Q: The target is a dinitrogenase iron-molybdenum cofactor biosynthesis domain-containing protein from Arcobacteraceae, and the binder is an antibody Fv. The site mixes greasy side chains with lysines and acids, so a binder has to bury the first while matching the charges of the second. These are the sequences, with residues numbered sequentially along each chain as shown.
Target: MLRVVFPTNQKMSYLSVLESNFEESEYLTVLDLNGQNISDVQIIKNPHPNSAFEIVNECKQERFGVLILPENEELPLSELKKSGVSVFLTDSKKTVLDTYSDFINDKLHKLS
Starting Fv: VH: EVQLQESGPSLVKPSQTLSLTCSVTGDSHIILLVSWIRKFPGNKLEYMGYILPNGEIFYHPSLKSRISITRDTSKNQYYLQLNSVTTEDTATYYCASGPLYVWGAGTTVTVSS VL: DIVLTQSPATLSVTPGDSVSLSCRASQSVGSVLHWYQQKSHESPRLLIKYADDLESGIPSRFSGSGSGTDFTLSINSVETEDFGMYFCQQSSANPFTFGGGTKLEIK

Predicted structure:
């Protein structure tokens, strides 16, 4: 099961608009995937990890596989890649649902 | 690709329940969010509510006491039920995919005795 | 509820004119504002999403701009097929709302 993660400030599920980056987001909106089908959506309070180690550890604990954000943020890309976490950039103006549609249609820019 | 079509009665009596079906066809690999919208005489549009891909539902607060949105994912059909209708519910009713990307053809419902 | 106010209510033009349609929100919607066209006896058709993102298949003479509370739909060199109703719609906050529409008609 693949988990795709978006930085958000709203609690409108699929219709929450992405926040600029994870550092500034109050929540994480997480899509649980079974193949290309979404099986669940979760809204998690952002724990705001303080280091590259804590970021990678959070991704391992939560089994996050993909991070999608509108603006490039200083993420530990090498360590995330080693842990099986992919990072993509998108347009900050879109909802989780629209951004996910772009992701499955290969319209996003992959950083890692 | 995705096509939506509304069906149901064109005439409903006051105090009865309006029931409509939205049938979705075409390429359905995309995650569907289905919305119900109505257009009143005079070109005023009202967003009635929506059902999310996981089944969670939002209703417009003014309709919350009388509206029900449901679905049958095996038939790819979405249903609108509006109870206790009045002549003020006379409108063209639409279903739409996503946040309003593709709209059905619409079905005009008149509430009249 | 976020009220969207469209102006003018009616805009009479000759084909070839360039026009701008206004949508003002009662509170900020960021960029989560969409534009639709509806011709007589047809369903609404998405033109612009997220203020300025032109929908695939829509002619490039259509464009959108704005953020926050003030939004504009522009049509460069109106064609006869462009006459009809234009609505803005916000999906920044529940309940989602529509503007009252602008009728674009032939002079």
């Amino acid at each position: 099961m693949l988990r795709v993660v978006f930085p958000t400030n709203q609690k409108m599920s699929y219709l929450s608009v992405l926040e600029s980056n994870f550092e500034e987001s109050e929540y994480l909106t997480v899509l649980d995937l079974n193949g290309q089908n979404i099986s669940d959506v979760q809204i998690i309070k952002n724990p705001h990890p303080n280091s590259a180690f804590e970021i990678v550890n959070e991704c391992k604990q939560e089994r996050f596989g993909v991070l999608i954000l509108p603006e490039n943020e200083e993420l530990p890309l090498s360590e995330l890649k080693k842990s099986g976490v992919s990072v993509f950039l998108t347009d900050s103006k879109k909802t989780v649902l629209d951004t996910y549609s772009d992701f499955i249609n290969d319209k996003l820019h992959k950083l890692s | 690709e995705v096509q939506l079509q509304e069906s149901g009665p064109s005439l409903v009596k006051p105090s009865q329940t309006l029931s409509l079906t939205c049938s979705v066809t075409g390429d359905s690999h995309i995650i569907l969010l289905v919305s119900w919208i109505r257009k009143f005489p005079g070109n005023k549009l009202e967003y009635m509510g929506y059902i999310l891909p996981n089944g969670e539902i939002f209703y417009h607060p003014s309709l919350k006491s009388r509206i029900s949105i449901t679905r049958d994912t095996s038939k790819n059909q979405y249903y609108l039920q509006l109870n206790s209708v009045t002549t003020e519910d006379t409108a063209t009713y639409y279903c739409a995919s996503g946040p309003l990307y593709v709209w059905g053809a619409g079905t005009t419902v008149t509430v009249s005795s | 509820d976020i009220v969207l106010t469209q102006s003018p209510a009616t805009l009479s033009v000759t084909p070839g004119d360039s026009v701008s349609l206004s949508c003002r929100a009662s509170q900020s919607v960021g960029s989560v504002l969409h534009w639709y066209q509806q011709k007589s006896h047809e369903s609404p058709r998405l033109l612009i999403k997220y203020a300025d993102d032109l929908e695939s298949g829509i002619p490039s003479r259509f464009s959108g701009s704005g953020s926050g509370t003030d939004f504009t739909l522009s049509i460069n060199s109106v064609e006869t097929e462009d006459f009809g109703m234009y609505f803005c719609q916000q999906s920044s906050a529940n309940p989602f709302t529509f503007g009252g529409g602008t009728k674009l008609e032939i002079k």
How does the starting Fv meet that problem?

A: The two chains divide the work. HC mostly covers the greasy part: its Leu52 lies on target Tyr14 and Leu15, Leu33 on Leu15 and Leu97, and Ile31 on Ile38 and Tyr100. LC faces more of the polar part: its Tyr50 sits against target Lys93, Lys94 and Thr95 and hydrogen-bonds to Asp98, while its Asp52 pairs with Lys93. Everything here, structures and binding outcomes alike, is inferred by computation; nothing was measured.

Q: Start with LC Asp53Glu + LC Ser92Tyr. Does this pair make the candidate a better binder?

A: Yes, it is predicted to, so both mutations enter the baseline. Asp53 has no steady target contact, and Glu53 comes near target Asp91, a like charge. At 92, the hydrogen bond to target Gln10 comes from the binder's backbone, so it survives the change of side chain. LC Val32 loses its contact with target Val17. These contacts don't explain the gain, and the pair can't be split.

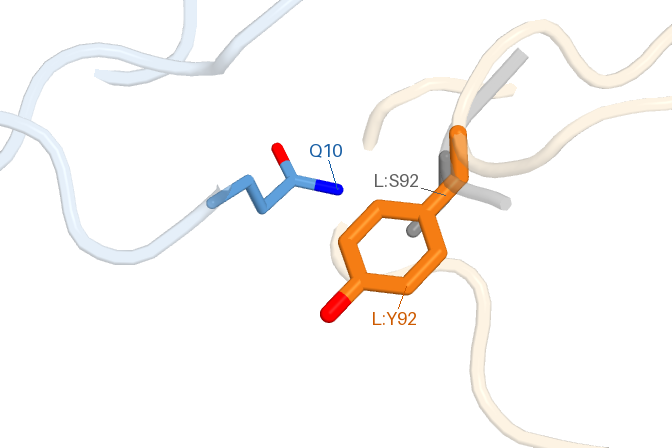
LC Ser92Tyr near target Gln10, with the old side chain in gray, the new one in orange and the target in blue. Dashes in these pictures mark polar contacts in a single prediction; the text follows the consensus of the predictions, so the two can differ.

Q: I'm worried that HC Leu52Ser + HC Pro99Arg might wreck binding. Should I be?

A: Yes, binding is predicted to be far worse, and the baseline stays as it is. In the baseline, Leu52 covers target Tyr14 and Leu15, and Pro99 rests on target Asp98. The model can't place either replacement reliably. Swapping a greasy leucine for small, polar serine probably costs hydrophobic contact, but how much of the damage belongs to Arg99 is unknown.

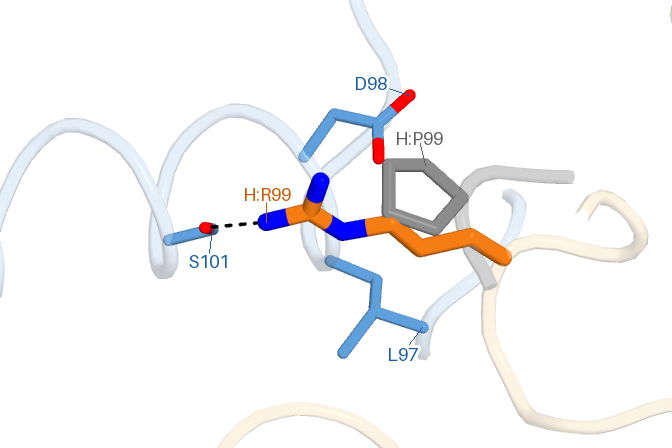
HC Pro99Arg, with target Leu97, Asp98 and Ser101.

Q: Would the LC Gly30Arg variant be a stronger or a weaker candidate for binding the target?

A: Stronger, by prediction, and Arg30 joins the baseline. Gly30 has no side chain and no steady target contact. Arg30 forms a salt bridge with target Glu19, and its side chain hydrogen-bonds to the backbone of target Leu18. There are costs: it sits near Lys93, another positive charge, and LC Ser31 and Tyr50 both lose their contact with that lysine. The likely reason for the gain is the new pairing of opposite charges at Glu19.

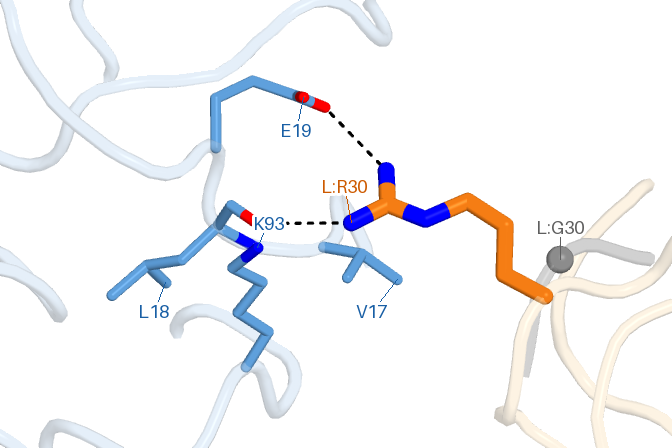
LC Gly30Arg, with target Val17, Leu18, Glu19 and Lys93.

Q: Classify the effect of LC Asn94Gln on interface affinity: enhancing, neutral or detrimental?

A: Neutral, as predicted, so Asn94 stays. It only grazes target Met12, whereas the longer Gln94 lies properly against it, and HC Pro99 picks up target Leu15. The extra contact brings no predicted benefit. Perhaps that is because both side chains are uncharged amides, differing mainly in length.

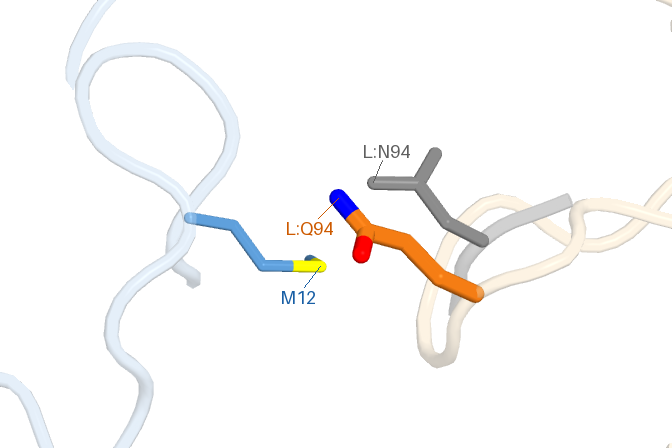
LC Asn94Gln beside target Met12.

Q: Is the LC Tyr50Asp variant predicted to bind the target more strongly?

A: No, it is predicted to bind far more weakly, and the baseline keeps Tyr50. That tyrosine touches target Lys94, Thr95 and Asp98, and hydrogen-bonds to Thr95, including its backbone, and to Asp98. Asp50 keeps only the contact with Lys94 and brings a negative charge close to Asp98. Losing the aromatic ring and its hydrogen bonds probably accounts for much of the drop. As this is a single mutation, the effect belongs to position 50.

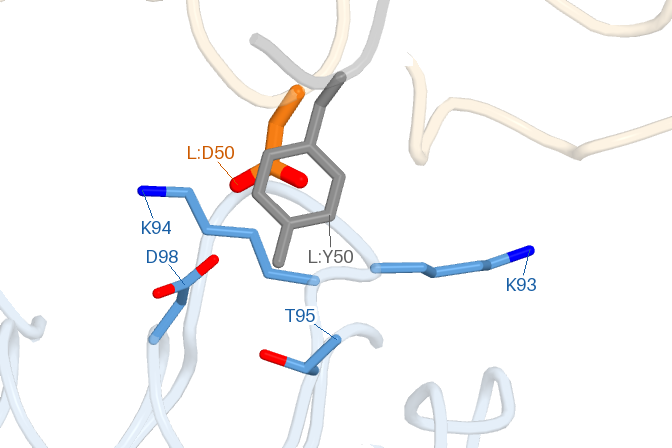
LC Tyr50Asp, with target Lys93, Lys94, Thr95 and Asp98.

Q: If HC Gly98Asp + HC Pro99Asn were made, would binding to the target suffer?

A: No, it is predicted to hold steady, and the baseline is unchanged. Neither Gly98 nor Pro99 has a steady target contact in the current baseline. HC Asp98 still has none, while Asn99 settles against target Leu97. In exchange, HC Tyr101 loses its packing against target Asp98. One contact gained and one lost may roughly cancel, though the pair can't show what either mutation does alone.

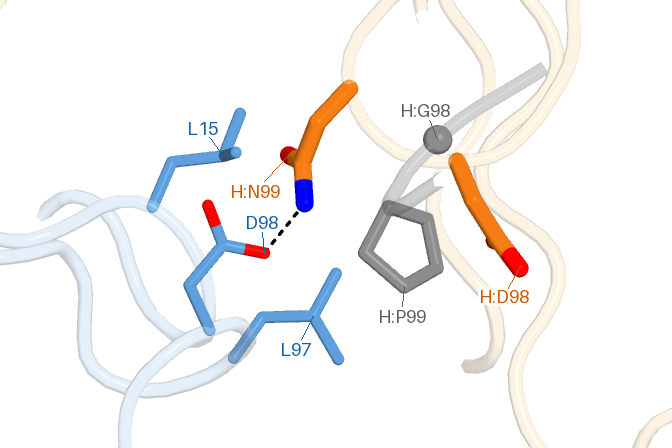
HC Gly98Asp and HC Pro99Asn, with the old binder laid onto the new pose and target Leu15, Leu97 and Asp98 drawn.

Q: Does HC Leu52Tyr make this a better binder?

A: No, a worse one, according to the prediction, so Leu52 stays. The contacts alone would suggest otherwise. Leu52 covers target Tyr14 and Leu15; Tyr52 keeps both, adds Ser13, and hydrogen-bonds through its side chain to the backbone of Met12. Nothing in this list explains the loss, a reminder that more contacts need not mean better predicted binding.

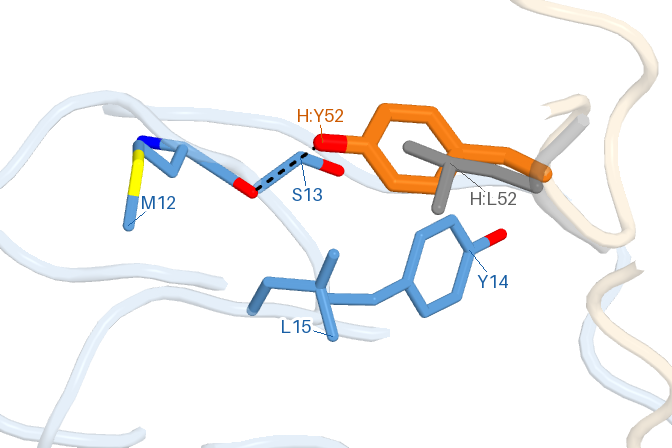
HC Leu52Tyr, with target Met12, Ser13, Tyr14 and Leu15.

Q: I'm worried that LC Glu53Trp might harm binding. Should I be?

A: Yes, binding is predicted to worsen, and Glu53 is kept. In the current baseline it forms a salt bridge with target Lys94. Trp53 lies against Asp91 and Lys94 instead, but it is uncharged and can't replace that pairing, which is the likely reason for the loss. Elsewhere, HC Ile31 comes away from target Ile38, and LC Arg30 loses its hydrogen bond to the backbone of Leu18.

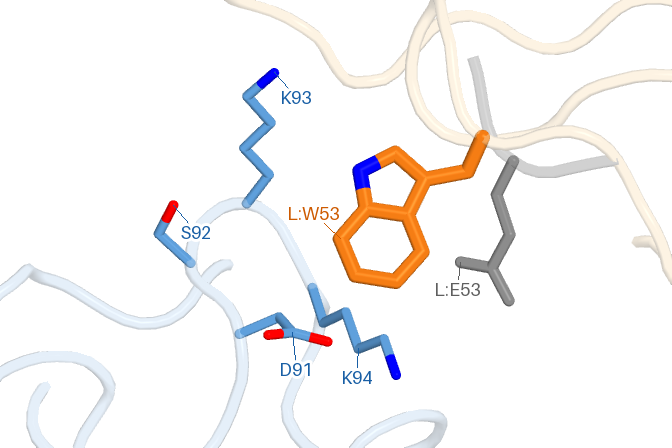
LC Glu53Trp, with target Asp91, Ser92, Lys93 and Lys94.

Q: Would the HC Asn54Gly + LC Tyr50Pro variant be a stronger or a weaker candidate?

A: Far weaker, by prediction, and neither mutation is adopted. HC Asn54 gives up its contact with target Tyr14, since glycine has no side chain to offer. LC Pro50 still touches target Asp98 but loses Lys94, Thr95 and every hydrogen bond Tyr50 makes. LC Glu53 also ends up near Asp102, a like charge. The loss of Tyr50's ring and hydrogen bonds is a plausible main cause, but Gly54 may contribute.

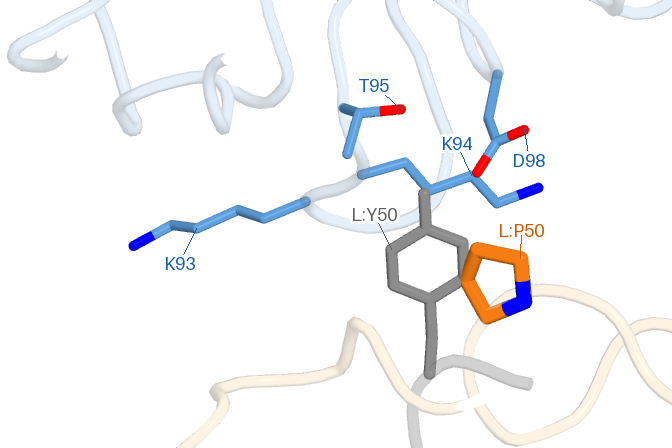
LC Tyr50Pro, with target Lys93, Lys94, Thr95 and Asp98.

Q: Classify the effect of HC Leu33Val + HC Pro53Leu on interface affinity: enhancing, neutral or detrimental?

A: Enhancing, as predicted, and both mutations join the baseline. Leu33 covers target Leu15 and Leu97, while the smaller Val33 has only a faint contact with Tyr14 and Leu97. Pro53 touches Tyr14; Leu53 reaches Ile38 and hydrogen-bonds to Tyr14 through its own backbone. Neighboring HC Leu32 now meets Tyr14 and Ile38 too, also with a backbone hydrogen bond to Tyr14. HC Ile31, HC Asn54 and LC Phe96 each lose a contact. More greasy surface around Ile38 may be what helps, but the two mutations can't be credited separately.

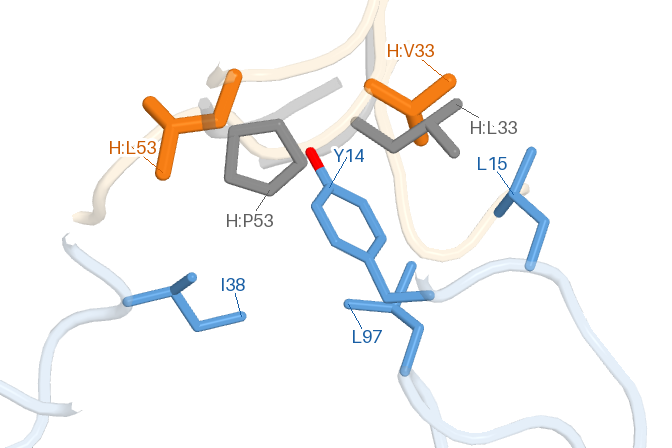
HC Leu33Val and HC Pro53Leu, with target Tyr14, Leu15, Ile38 and Leu97.

Q: Is the HC Val34Asn + HC Leu52Phe variant predicted to bind the target more strongly?

A: No, it is predicted to bind more weakly, so Val34 and Leu52 remain. Position 34 has no steady target contact before or after. Phe52 keeps Leu52's contacts with target Tyr14 and Leu15 and adds Ser13. Around it, though, HC Leu32 and HC Leu53 lose their backbone hydrogen bonds to Tyr14, and Leu32 leaves Tyr100; LC Phe96 gains Met12. Those lost contacts may underlie the result, but which mutation causes them is unclear.

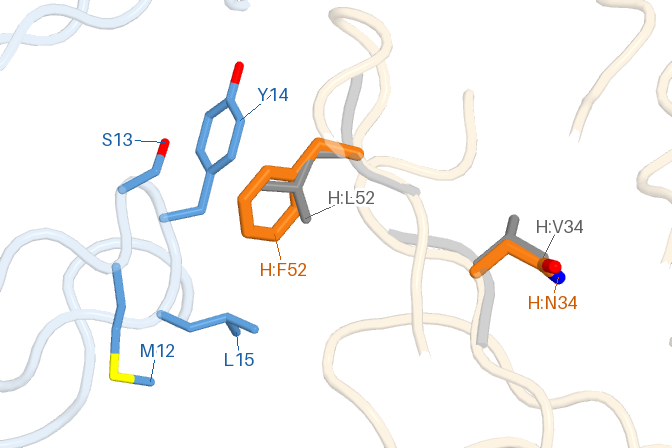
HC Leu52Phe and HC Val34Asn, with target Met12, Ser13, Tyr14 and Leu15.

Q: If HC Leu32Ile + LC Ala93Ser were made, would binding to the target suffer?

A: No, it is predicted to hold steady, and the baseline is left alone. Ile32 keeps all four of Leu32's neighbors, target Tyr14, Ile38, Leu97 and Tyr100, but not the backbone hydrogen bond to Tyr14. LC Ala93 has only a slight contact with Met12, and Ser93 has none. HC Asn54 gains Tyr14 and Val41, while HC Ile30 loses Asn37 and HC Leu53 loses its backbone hydrogen bond. Leucine and isoleucine are alike in size and greasiness, which may be why little changes.

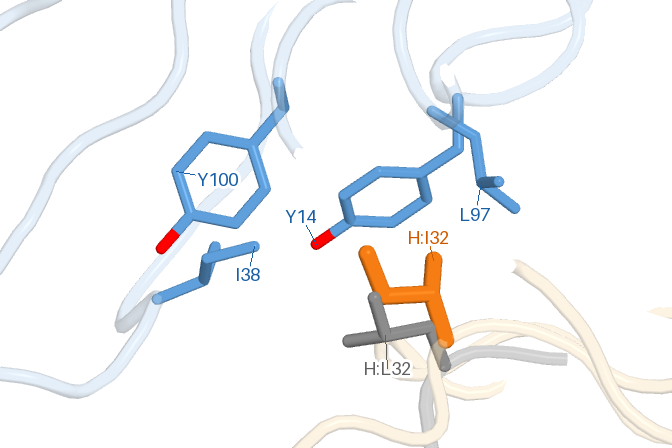
HC Leu32Ile, with target Tyr14, Ile38, Leu97 and Tyr100.

Q: Does HC Leu32Ile + HC Val33Met make a better binder?

A: It is predicted to be no different, so the baseline keeps Leu32 and Val33. This time Ile32 holds only target Tyr14 and Leu97, losing Ile38, Tyr100 and the backbone hydrogen bond. Met33, longer than valine, reaches Leu15. HC Asn54 again gains Tyr14 and Val41, and HC Leu53 again loses its hydrogen bond. All the side chains exchanged here are hydrophobic, which may help the site tolerate the reshuffle.

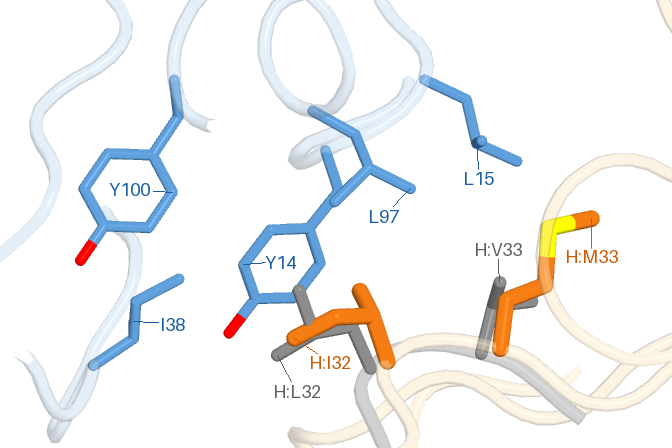
HC Leu32Ile and HC Val33Met, with target Tyr14, Leu15, Ile38, Leu97 and Tyr100.

Q: I'm worried that HC Ile30Asn + HC Leu32Trp might upset binding. Should I be?

A: No, the prediction has it leaving binding alone, and the baseline doesn't change. Ile30 touches target Asn37, and Asn30 doesn't. Trp32 takes up that contact while keeping all of Leu32's, including the backbone hydrogen bond to Tyr14. HC Leu53 loses Ile38. The large tryptophan may make up for what is lost nearby, though the pair doesn't prove it.

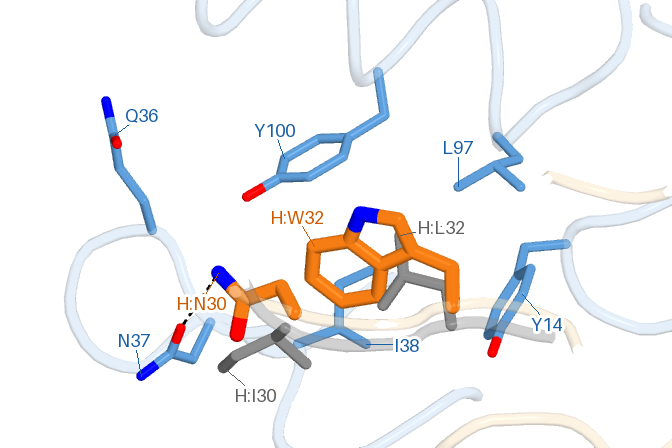
HC Leu32Trp and HC Ile30Asn, with target Tyr14, Gln36, Asn37, Ile38, Leu97 and Tyr100.

Q: Would the HC Tyr50Arg + LC Tyr50Asn variant be a stronger or a weaker candidate?

A: Far weaker, by prediction, so both tyrosines stay. HC Tyr50 rests on target Leu15; LC Tyr50 makes the contacts with Lys94, Thr95 and Asp98 described earlier. Neither replacement has a trustworthy position in the model. Asparagine has no aromatic ring, so the LC change probably matters, but the share due to HC Arg50 can't be told.

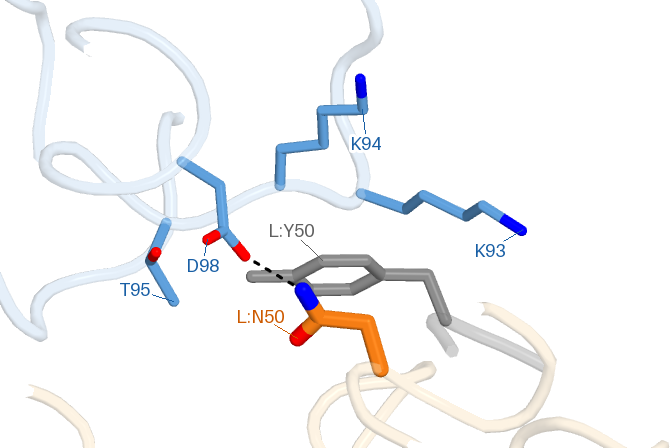
LC Tyr50Asn, with target Lys93, Lys94, Thr95 and Asp98.

Q: Classify the effect of HC Leu32Phe + HC Leu52Gly: enhancing, neutral or detrimental?

A: Detrimental, as predicted, and the baseline keeps both leucines. Phe32 still covers target Ile38, Leu97 and Tyr100 but loses Tyr14, along with the backbone hydrogen bond. Gly52 loses Leu15 and has only a trace of contact with Tyr14. HC Val33 gains Tyr14, and HC Asn54 gains Asp40 and a hydrogen bond to the backbone of Ser39. Removing the side chain at 52 is a likely cause, but Phe32 can't be cleared.

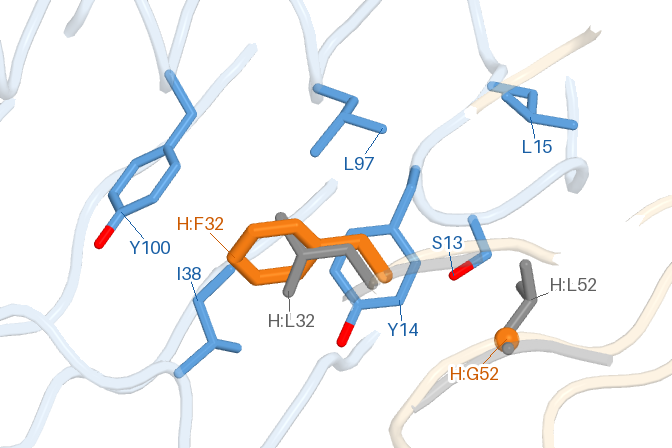
HC Leu32Phe and HC Leu52Gly, with target Ser13, Tyr14, Leu15, Ile38, Leu97 and Tyr100.

Q: Is the LC Glu53Asp variant predicted to bind the target more strongly?

A: No, it is predicted to be comparable, and Glu53 stays. Glu53 forms a salt bridge with target Lys94; the shorter Asp53 has only a weak contact there. Both carry a negative charge, which may be why the prediction hardly separates them.

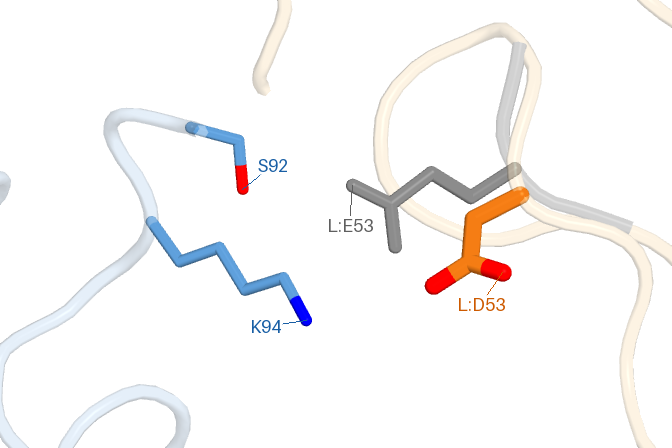
LC Glu53Asp, with target Ser92 and Lys94.

Q: Which candidate is the best overall, then?

A: The baseline as it now stands, with LC Gly30Arg, LC Asp53Glu, LC Ser92Tyr, HC Leu33Val and HC Pro53Leu. It is predicted to bind far better than the starting Fv.
Final Fv: VH: EVQLQESGPSLVKPSQTLSLTCSVTGDSHIILVVSWIRKFPGNKLEYMGYILLNGEIFYHPSLKSRISITRDTSKNQYYLQLNSVTTEDTATYYCASGPLYVWGAGTTVTVSS VL: DIVLTQSPATLSVTPGDSVSLSCRASQSVRSVLHWYQQKSHESPRLLIKYADELESGIPSRFSGSGSGTDFTLSINSVETEDFGMYFCQQSYANPFTFGGGTKLEIK

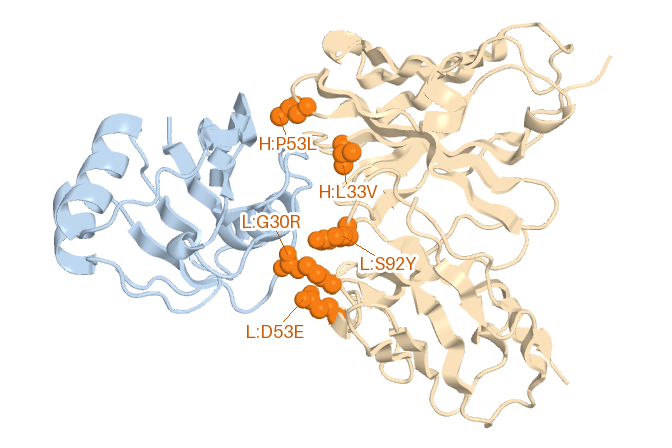
The whole final complex, with the target in pale blue, the binder in pale orange and the side chains that differ from the start as orange spheres.

Q: What does this target want from a binder?

A: The predictions favor these choices. At LC 50, keep tyrosine: it serves target Lys94, Thr95 and Asp98 together, aspartate alone is far worse, and proline and asparagine fare as badly in pairs. At HC 52, keep leucine against Tyr14 and Leu15. Tyrosine alone is worse, and phenylalanine, glycine and serine all appear in losing pairs, so neither extra bulk nor a smaller side chain looks promising.

At LC 30, arginine suits Glu19 and the Leu18 backbone. At LC 53, near Lys94, either acid seems to serve, while tryptophan is worse. HC 32 wants a hydrophobic side chain over Tyr14, Ile38, Leu97 and Tyr100; isoleucine and tryptophan look tolerable in pairs, and phenylalanine remains unresolved. Leucine at HC 53, beside Ile38, is favored together with valine at HC 33, and tyrosine at LC 92 together with glutamate at LC 53, but neither pair has been separated.

Avoid a negative charge at LC 50, near Asp98. Be wary of arginine at HC 50 or HC 99, though each was tested only alongside another damaging or suspect change. And don't judge by the number of contacts: HC Leu52Tyr gains some and is still predicted to be worse.